# Designing a minibinder for a Sphingobium glutathione S-transferase

The target is a glutathione S-transferase family protein from Sphingobium yanoikuyae.

Target sequence: GDFAISDSTAIITYMDALHPEPNLIPTEAKARARTIWYEEFSGTIAQPVGVDIFFNRVVGKLLDMPHDPARADRAEAEKMPGIYDYLEAVLPESGWLVEDRFTLADIAVACPLINVCYCSNGLKDGRWPRVKAWLDGLRARPSFAGAMALEARMLEKVA

Starting binder: MSVEEFIEEFEELAEEEFEELEENGEADYEIVPLKDPDGEIDAIYLAVKIYLDDDSVDDPIKSIYFS

Co-folded model of the target and the binder:
Amino acid sequence: GDFAISDSTAIITYMDALHPEPNLIPTEAKARARTIWYEEFSGTIAQPVGVDIFFNRVVGKLLDMPHDPARADRAEAEKMPGIYDYLEAVLPESGWLVEDRFTLADIAVACPLINVCYCSNGLKDGRWPRVKAWLDGLRARPSFAGAMALEARMLEKVA
Amino acid sequence: MSVEEFIEEFEELAEEEFEELEENGEADYEIVPLKDPDGEIDAIYLAVKIYLDDDSVDDPIKSIYFS
């Protein structure tokens, strides 16, 4: 129920195999292990918290499904700061999670956070400047910008 | 709106955003609806690859959960 990690892992692995160069999954042993670790961090920690917020504030309303704004408020107040604190501490000066470059780790961790940012202002208070800069950099990439433009059009329907 | 209507509109918007790039060989994209054990769609994934002029590739995978 709470995990779509196996399905997202399959999709990510498939997409990487279609175009293995440049490789999004590092081949050096430690970097590869770190990348998989961040994918697991996303699937077991960041994504469930992100869903608590994004579904209950946005998706449930859009689809006329039962939703709990108080659950979103608690997740944002009680769980998001720990996630942001952790990422702020581990992000290096380069601004990438693994190998000082764009990898699958950045994709996996950022996506639930971008969803949260559609309905949360938590990063605007300046507590987590490395996380904010990292997400801003990802949002500027053509693929992220395209996906976000599409999502913004869907989200306008919530009004 | 219903989940079915949401997916149809999401697909239409994805076509508007990415179809020309895909036809030109500059992007690939895929929308993957996922079902829970009861057969209900409980998420969609949008996967995009954009092929950049310098032989680089740019990927996001975005997910929207319905529960």
């Amino acid at each position: 129920g709470d995990f779509a990690i196996s399905d997202s892992t399959a999709i990510i692995t498939y997409m990487d195999a279609l175009h293995p160069e440049p490789n999004l999954i590092p081949t050096e042993a430690k970097a590869r292990a770190r990348t998989i670790w961040y994918e697991e961090f996303s699937g077991t920690i960041a994504q469930p918290v992100g869903v608590d917020i994004f579904f209950n504030r946005v998706v449930g309303k859009l689809l006329d499904m039962p939703h709990d704004p108080a659950r979103a408020d608690r997740a944002e107040a009680e769980k998001m700061p720990g996630i942001y604190d952790y990422l702020e501490a581990v992000l290096p000066e380069s601004g990438w999670l693994v190998e000082d470059r764009f990898t699958l780790a950045d994709i996996a961790v950022a996506c639930p956070l971008i969803n949260v940012c559609y309905c949360s202002n938590g990063l605007k208070d300046g507590r987590w400047p490395r996380v904010k800069a990292w997400l801003d950099g990802l949002r500027a990439r053509p693929s992220f910008a395209g996906a976000m433009a599409l999502e913004a059009r869907m989200l306008e329907k919530v009004a | 709106m219903s989940v079915e209507e949401f997916i149809e509109e999401f697909e239409e918007l994805a076509e508007e955003e990415f179809e020309e790039l895909e036809e030109n060989g500059e992007a690939d994209y895929e929308i993957v609806p996922l079902k829970d054990p009861d057969g209900e769609i409980d998420a969609i994934y949008l996967a995009v690859k954009i092929y950049l002029d310098d032989d680089s590739v740019d990927d996001p995978i975005k997910s929207i959960y319905f529960s």

All structures and outcomes here are computed predictions about the interface, not measurements.

## The binder's helix and third strand

Is F10N+Y65K predicted to strengthen, weaken or preserve binding? It weakens it greatly, by this estimate, so the starting design remains the running best. The binder's F10 lies against target L150 and M154, while its Y65 touches target V51 and hydrogen-bonds to Q47. The variant cannot be placed reliably, perhaps because both aromatic rings give way to polar groups.

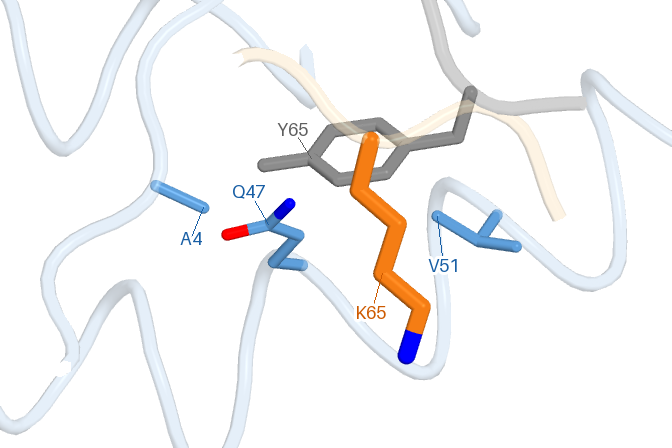
Y65K near target Q47 and V51, with the old side chain gray, the new one orange and target residues blue. Throughout, dashed lines are the polar contacts of just the one model drawn; only those that persist from model to model count as bonds in the text.

True or false: Y51K+K62F and the running best are predicted to bind about equally? False; the variant is modelled to bind worse. The binder's loop residue 51 loses target H19. On the third strand, F62 still touches target E151 but gives up lysine's salt bridge to it and hydrogen bond to N115, with no new partner in return.

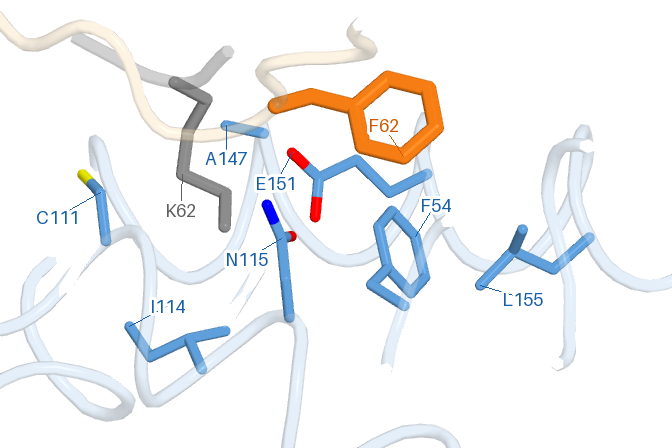
K62F with target C111, I114, N115 and E151.

Which tag fits the prediction for S2M+Y65M: better, worse or tie? Worse. Binder S2 only grazes target L63, and methionine there finds no lasting partner. M65 keeps target V51 but loses the hydrogen bond to Q47, suggesting that a hydrophobic chain does only part of tyrosine's job.

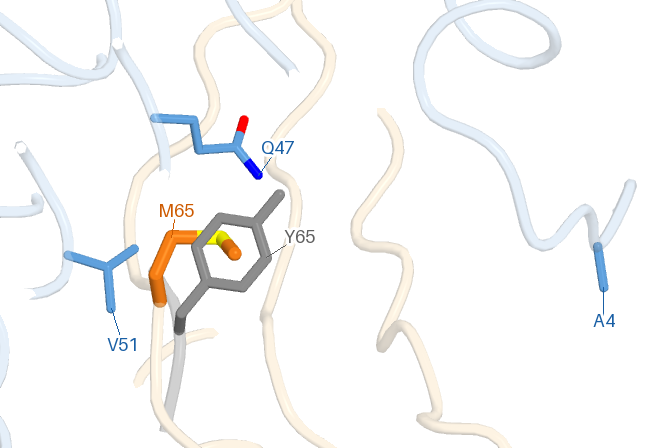
Y65M beside target Q47 and V51.

How might E17L+I61K affect recognition of the target? Predicted recognition suffers badly, and no dependable complex emerges. Binder E17 normally rests against target G146, and I61 against target I11 and I12. Putting a charge among those isoleucines is a plausible cause, though the mutations are not separated here.

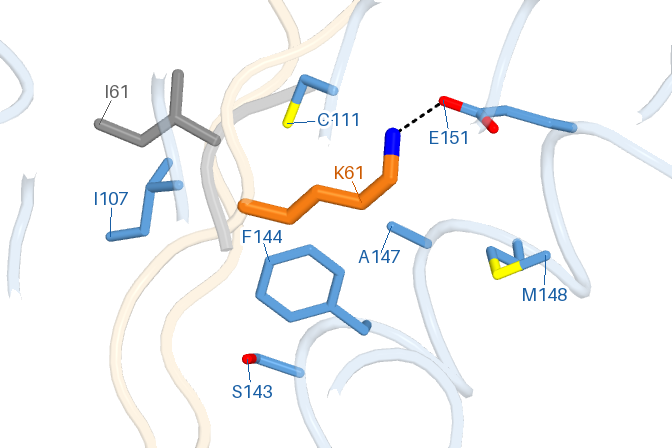
I61K with target I107, C111 and F144.

## The first strand and the helix face

Should L34S+L52M be avoided? Not necessarily; it is predicted to be neutral, and the running best stays. Binder S34 replaces leucine's contact with target D7 by a hydrogen bond, a natural match for a carboxylate. M52 settles against target P142, which leucine only brushes. Neither new contact yields a clear net gain.

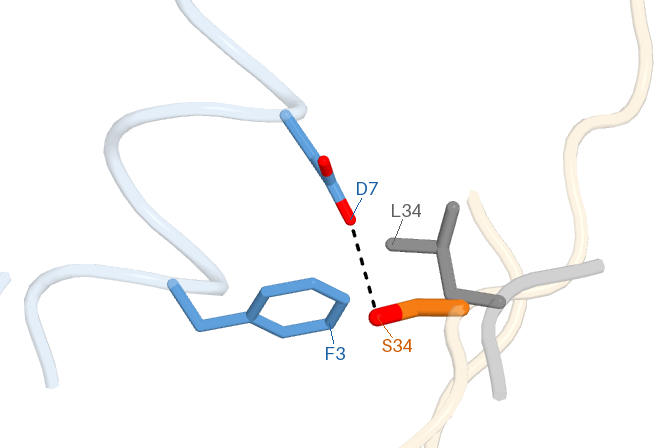
L34S near target F3 and D7.

What is the best estimate for F18E+V32T: stronger, weaker or unchanged binding? Weaker, by this estimate. Binder position 18 loses target G146, and position 32 loses target I11. Both new side chains are more polar, which probably suits these nonpolar spots poorly. A new salt bridge from binder E17 to target R153 does not make up the difference.

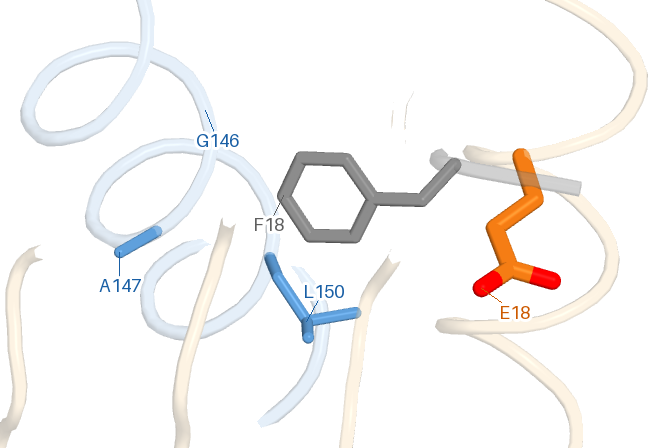
F18E beside target G146, A147 and L150.

Is it true that F10W+I64K matches the running best in predicted binding? No, it falls short. Binder W10 keeps target L150 and M154 and also reaches E151. K64, however, leaves the hydrophobic target pair F54 and V59 and only skims Q47, V51 and N115. That looks the likelier cost, even though binder Y65 takes over the vacated pair.

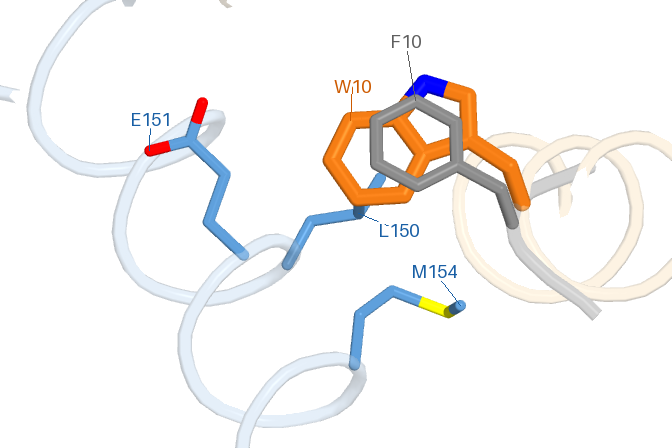
F10W against target L150, E151 and M154.

Is E9K+A14L modelled as better, worse or a tie? Far worse, with no trustworthy binding arrangement. Binder E9 touches target M154 and forms a salt bridge with K157, which lysine cannot do. Binder A14 sits just within reach of target L150, where leucine may be too bulky. This pair alone cannot tell the two effects apart.

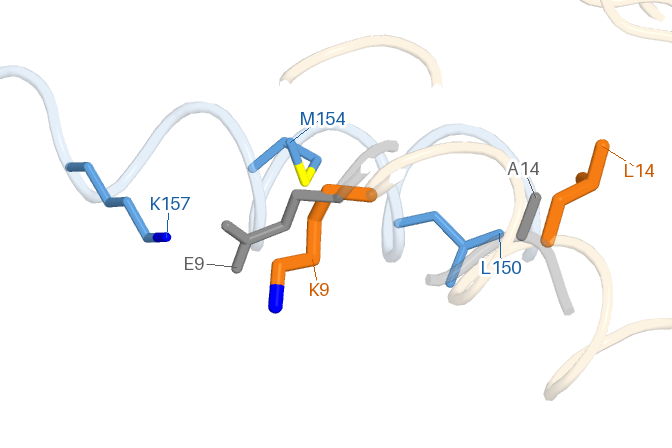
E9K and A14L near target L150, M154 and K157.

## The second strand, the helix and the loops

What does L46Y+I50K do to recognition? It is expected to suffer severely, and the binder's position becomes uncertain. On the second strand, binder L46 meets target A147, and I50 meets target P142 and S143. Such small residues allow a close fit, which a larger ring or a charged chain could disrupt.

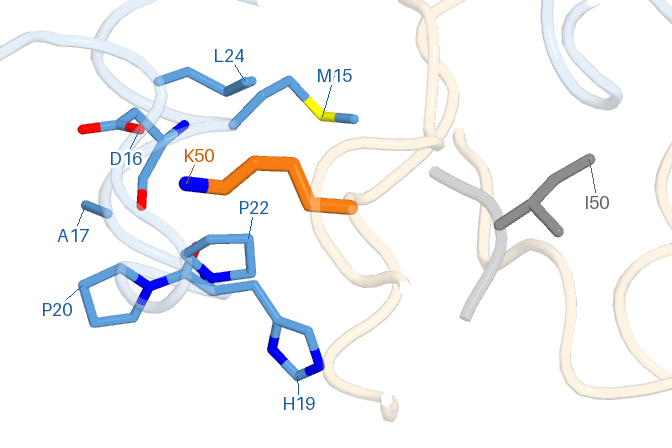
I50K, laid onto the earlier design's pose, near target M15, H19 and P22.

Is F6L+E17D one to avoid? Yes, predicted binding drops sharply, leaving no convincing complex. Binder F6 spans target L62, L63 and M154, and E17 touches target G146. Both mutations keep the general chemistry but shrink the side chain, so reach may matter at one or both sites.

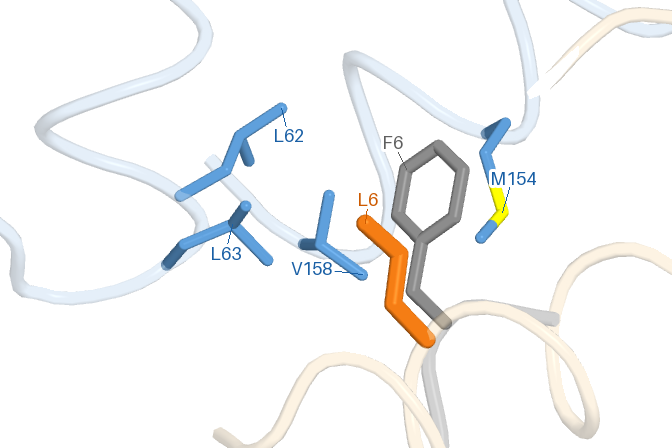
F6L with target L62, L63 and M154.

Would E17L+Y65K be expected to strengthen, weaken or preserve binding? It weakens it, by this estimate. Binder L17 shifts from target G146 to A149 and L150, while K65 keeps target V51 but loses Q47. Since this variant still docks, the earlier collapses involving these mutations probably owe much to their partners, I61K and F10N.

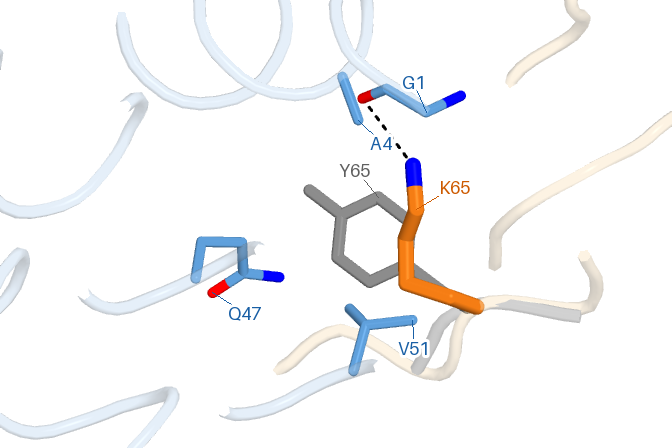
Y65K near target A4, Q47 and V51.

True or false: M1K+L52Y is modelled to bind about as well as the running best? False; predicted binding is worse. Binder K1 touches target L62 but lacks the backbone hydrogen bond that M1 makes there. Y52 gains firmer contact with target P142, as methionine does in the neutral variant, so that contact alone seems to buy little.

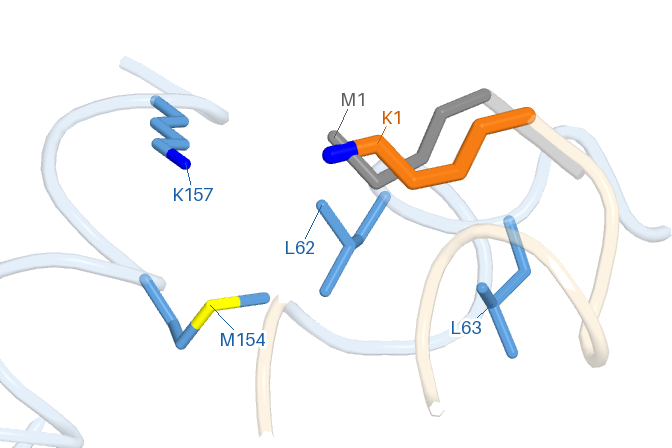
M1K beside target L62, L63 and K157.

How does the prediction tag F10S+Y51S: better, worse or tie? Much worse, with no reliable placement. Serine is too small to replace binder F10 against target L150 and M154, or Y51 against target H19. Asparagine at 10 also accompanies a collapse, whereas tryptophan still docks, suggesting a need for a large nonpolar group.

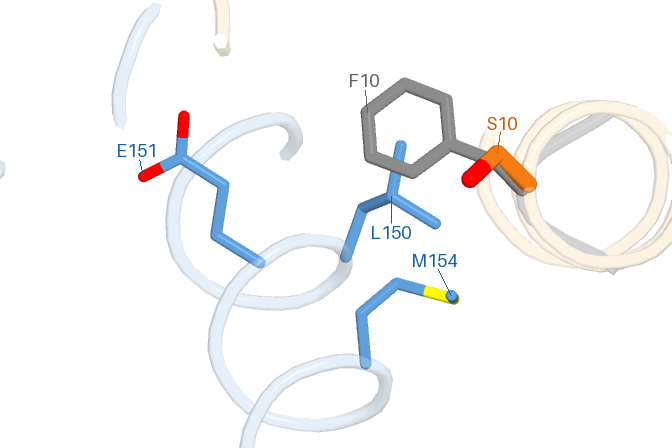
F10S with target L150, E151 and M154.

How well is the target recognised after A14E+Y45F? Far less well, in the prediction, and no clear complex forms. Binder Y45, which lies against target S8 and I11, loses only its hydroxyl. Position 14 gains bulk and charge beside target L150. Both collapses involving a larger residue there cast suspicion on that site.

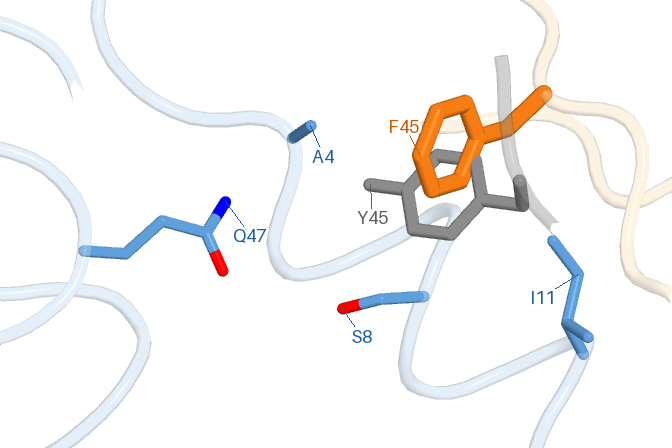
Y45F, laid onto the earlier design's pose, near target S8, I11 and Q47.

Should E17N+F66M be avoided? Yes, modelled binding drops. Binder N17 has only glancing contact with the target helix around G146, and M66 keeps the contact that phenylalanine makes with target L63. The shorter reach at 17 may contribute, but the contacts do not fully explain the decline.

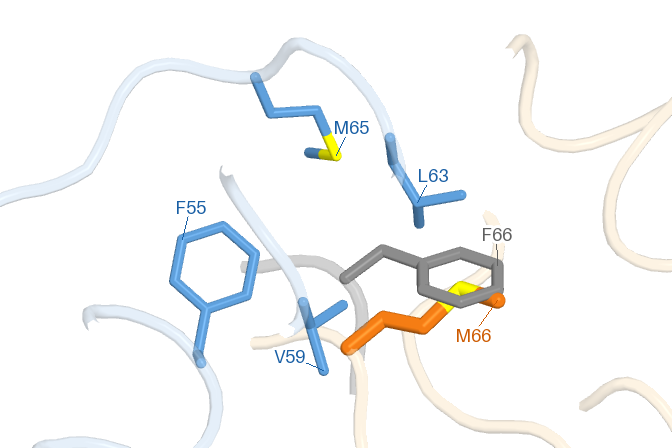
F66M near target F55, V59 and L63.

## The third strand and its surroundings

Does P60A+K62F strengthen, weaken or preserve predicted binding? It strengthens it greatly, by this estimate, and becomes the running best. Binder A60 keeps proline's contacts with target S143 and F144. F62 gives up lysine's polar bonds but nestles into a largely hydrophobic target pocket of C111, I114, F144, A147 and M148, still touching E151.

Paired with Y51K, the same phenylalanine reaches only E151. Removing the rigid proline may let the strand seat the ring, although P60A is never tried alone.

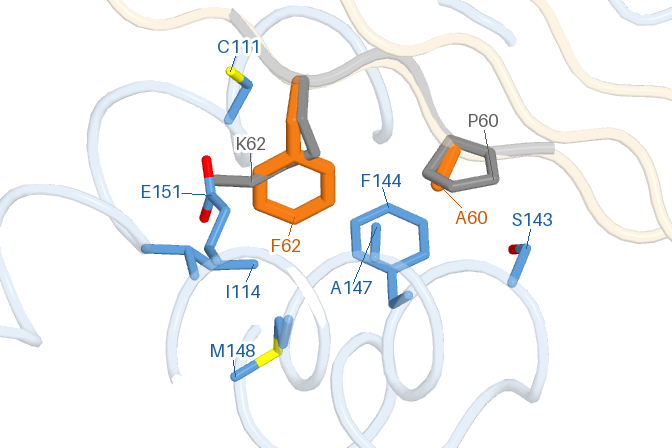
K62F and P60A with target C111, I114, S143, F144 and M148.

Is it true that A14E+F66Y ties with the new running best in predicted binding? No, it is modelled to bind far worse. Binder E14 presses a charge against hydrophobic target L150, and Y66 moves from target L63 to V51. Every variant that enlarges A14 fares very poorly, which suggests this position needs to stay small.

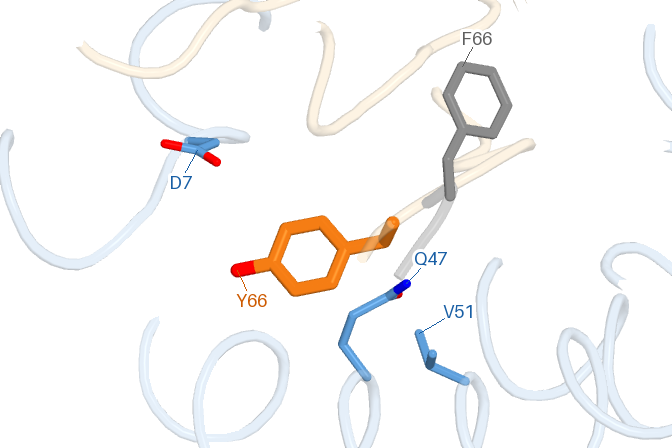
F66Y near target D7, Q47 and V51, with the old binder laid onto the new pose.

Which predicted tag does E9K+Y45Q earn: better, worse or tie? Better, and both mutations join the running best. Binder K9 keeps target M154 but loses the salt bridge to K157. Q45 keeps target I11 and releases S8, while binder A47 gains I11. These contacts do not explain the improvement. They do suggest that the salt bridge is dispensable, pointing to A14L in the earlier E9K variant.

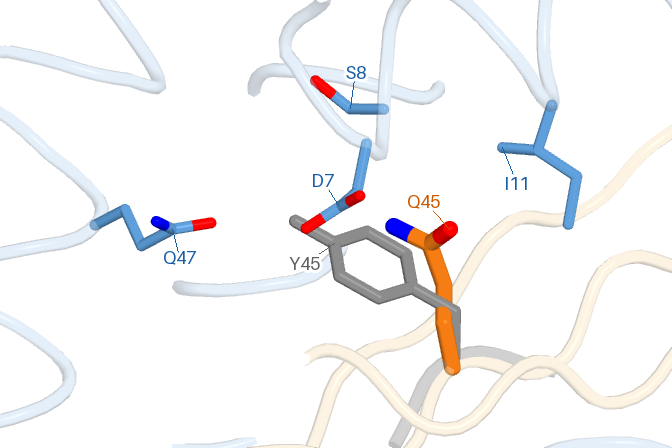
Y45Q beside target D7, S8 and I11.

How does S56L+A60W affect recognition? Predicted recognition suffers heavily, so the running best stands. Binder L56 makes fuller contact with target P22, and W60 reaches beyond target S143 and F144 to F102, I107, I114 and L138. Yet binder I50 loses target P142, and V57 loses P22. The bulky ring may displace the strand, so added contact need not mean a better fit.

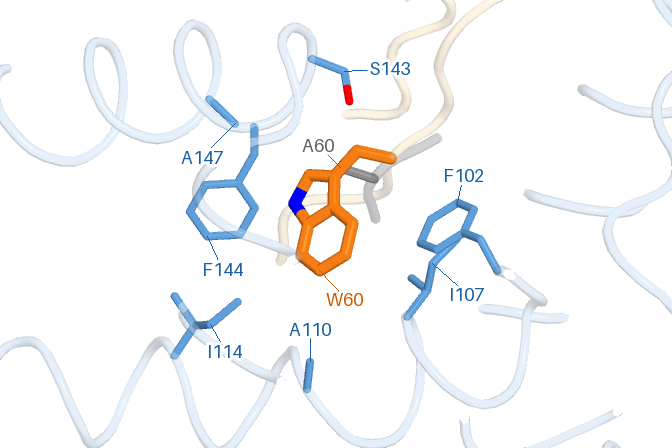
A60W among target F102, I107, I114 and F144.

## What the target wants from a binder

The best design carries E9K+Y45Q+P60A+K62F. It is predicted to bind far better than the start, with a confidently modelled interface.

Final binder: MSVEEFIEKFEELAEEEFEELEENGEADYEIVPLKDPDGEIDAIQLAVKIYLDDDSVDDAIFSIYFS

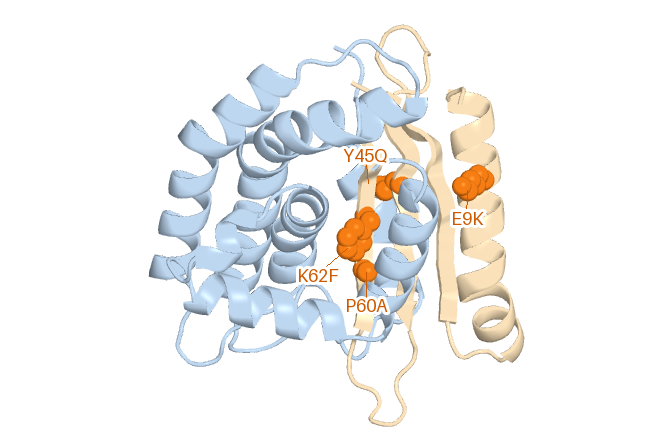
The whole final complex, with the target pale blue, the binder pale orange and side chains that differ from the start as orange spheres.

The predictions favor a mostly hydrophobic third strand: small A60 together with aromatic F62 in the target pocket around I114 and F144, I61 against target I11 and I12, and I64 against F54 and V59. Polar anchors flank these, with binder D58 bonding to target R141 and S143, and Y65 to target Q47.

On the binder's helix, they favor aromatic F6 and F10 over the target patch of L62, L63, L150 and M154, a small residue at 14, and E17 and F18 against target G146. On the second strand, they favor keeping nonpolar L46 and I50, with glutamine accepted at 45.

They disfavor lysine at binder positions 50, 61, 64 and 65, small polar residues at 10, enlargement at 14 and tryptophan at 60. Because the mutations all come in pairs, these preferences for single positions remain inferences.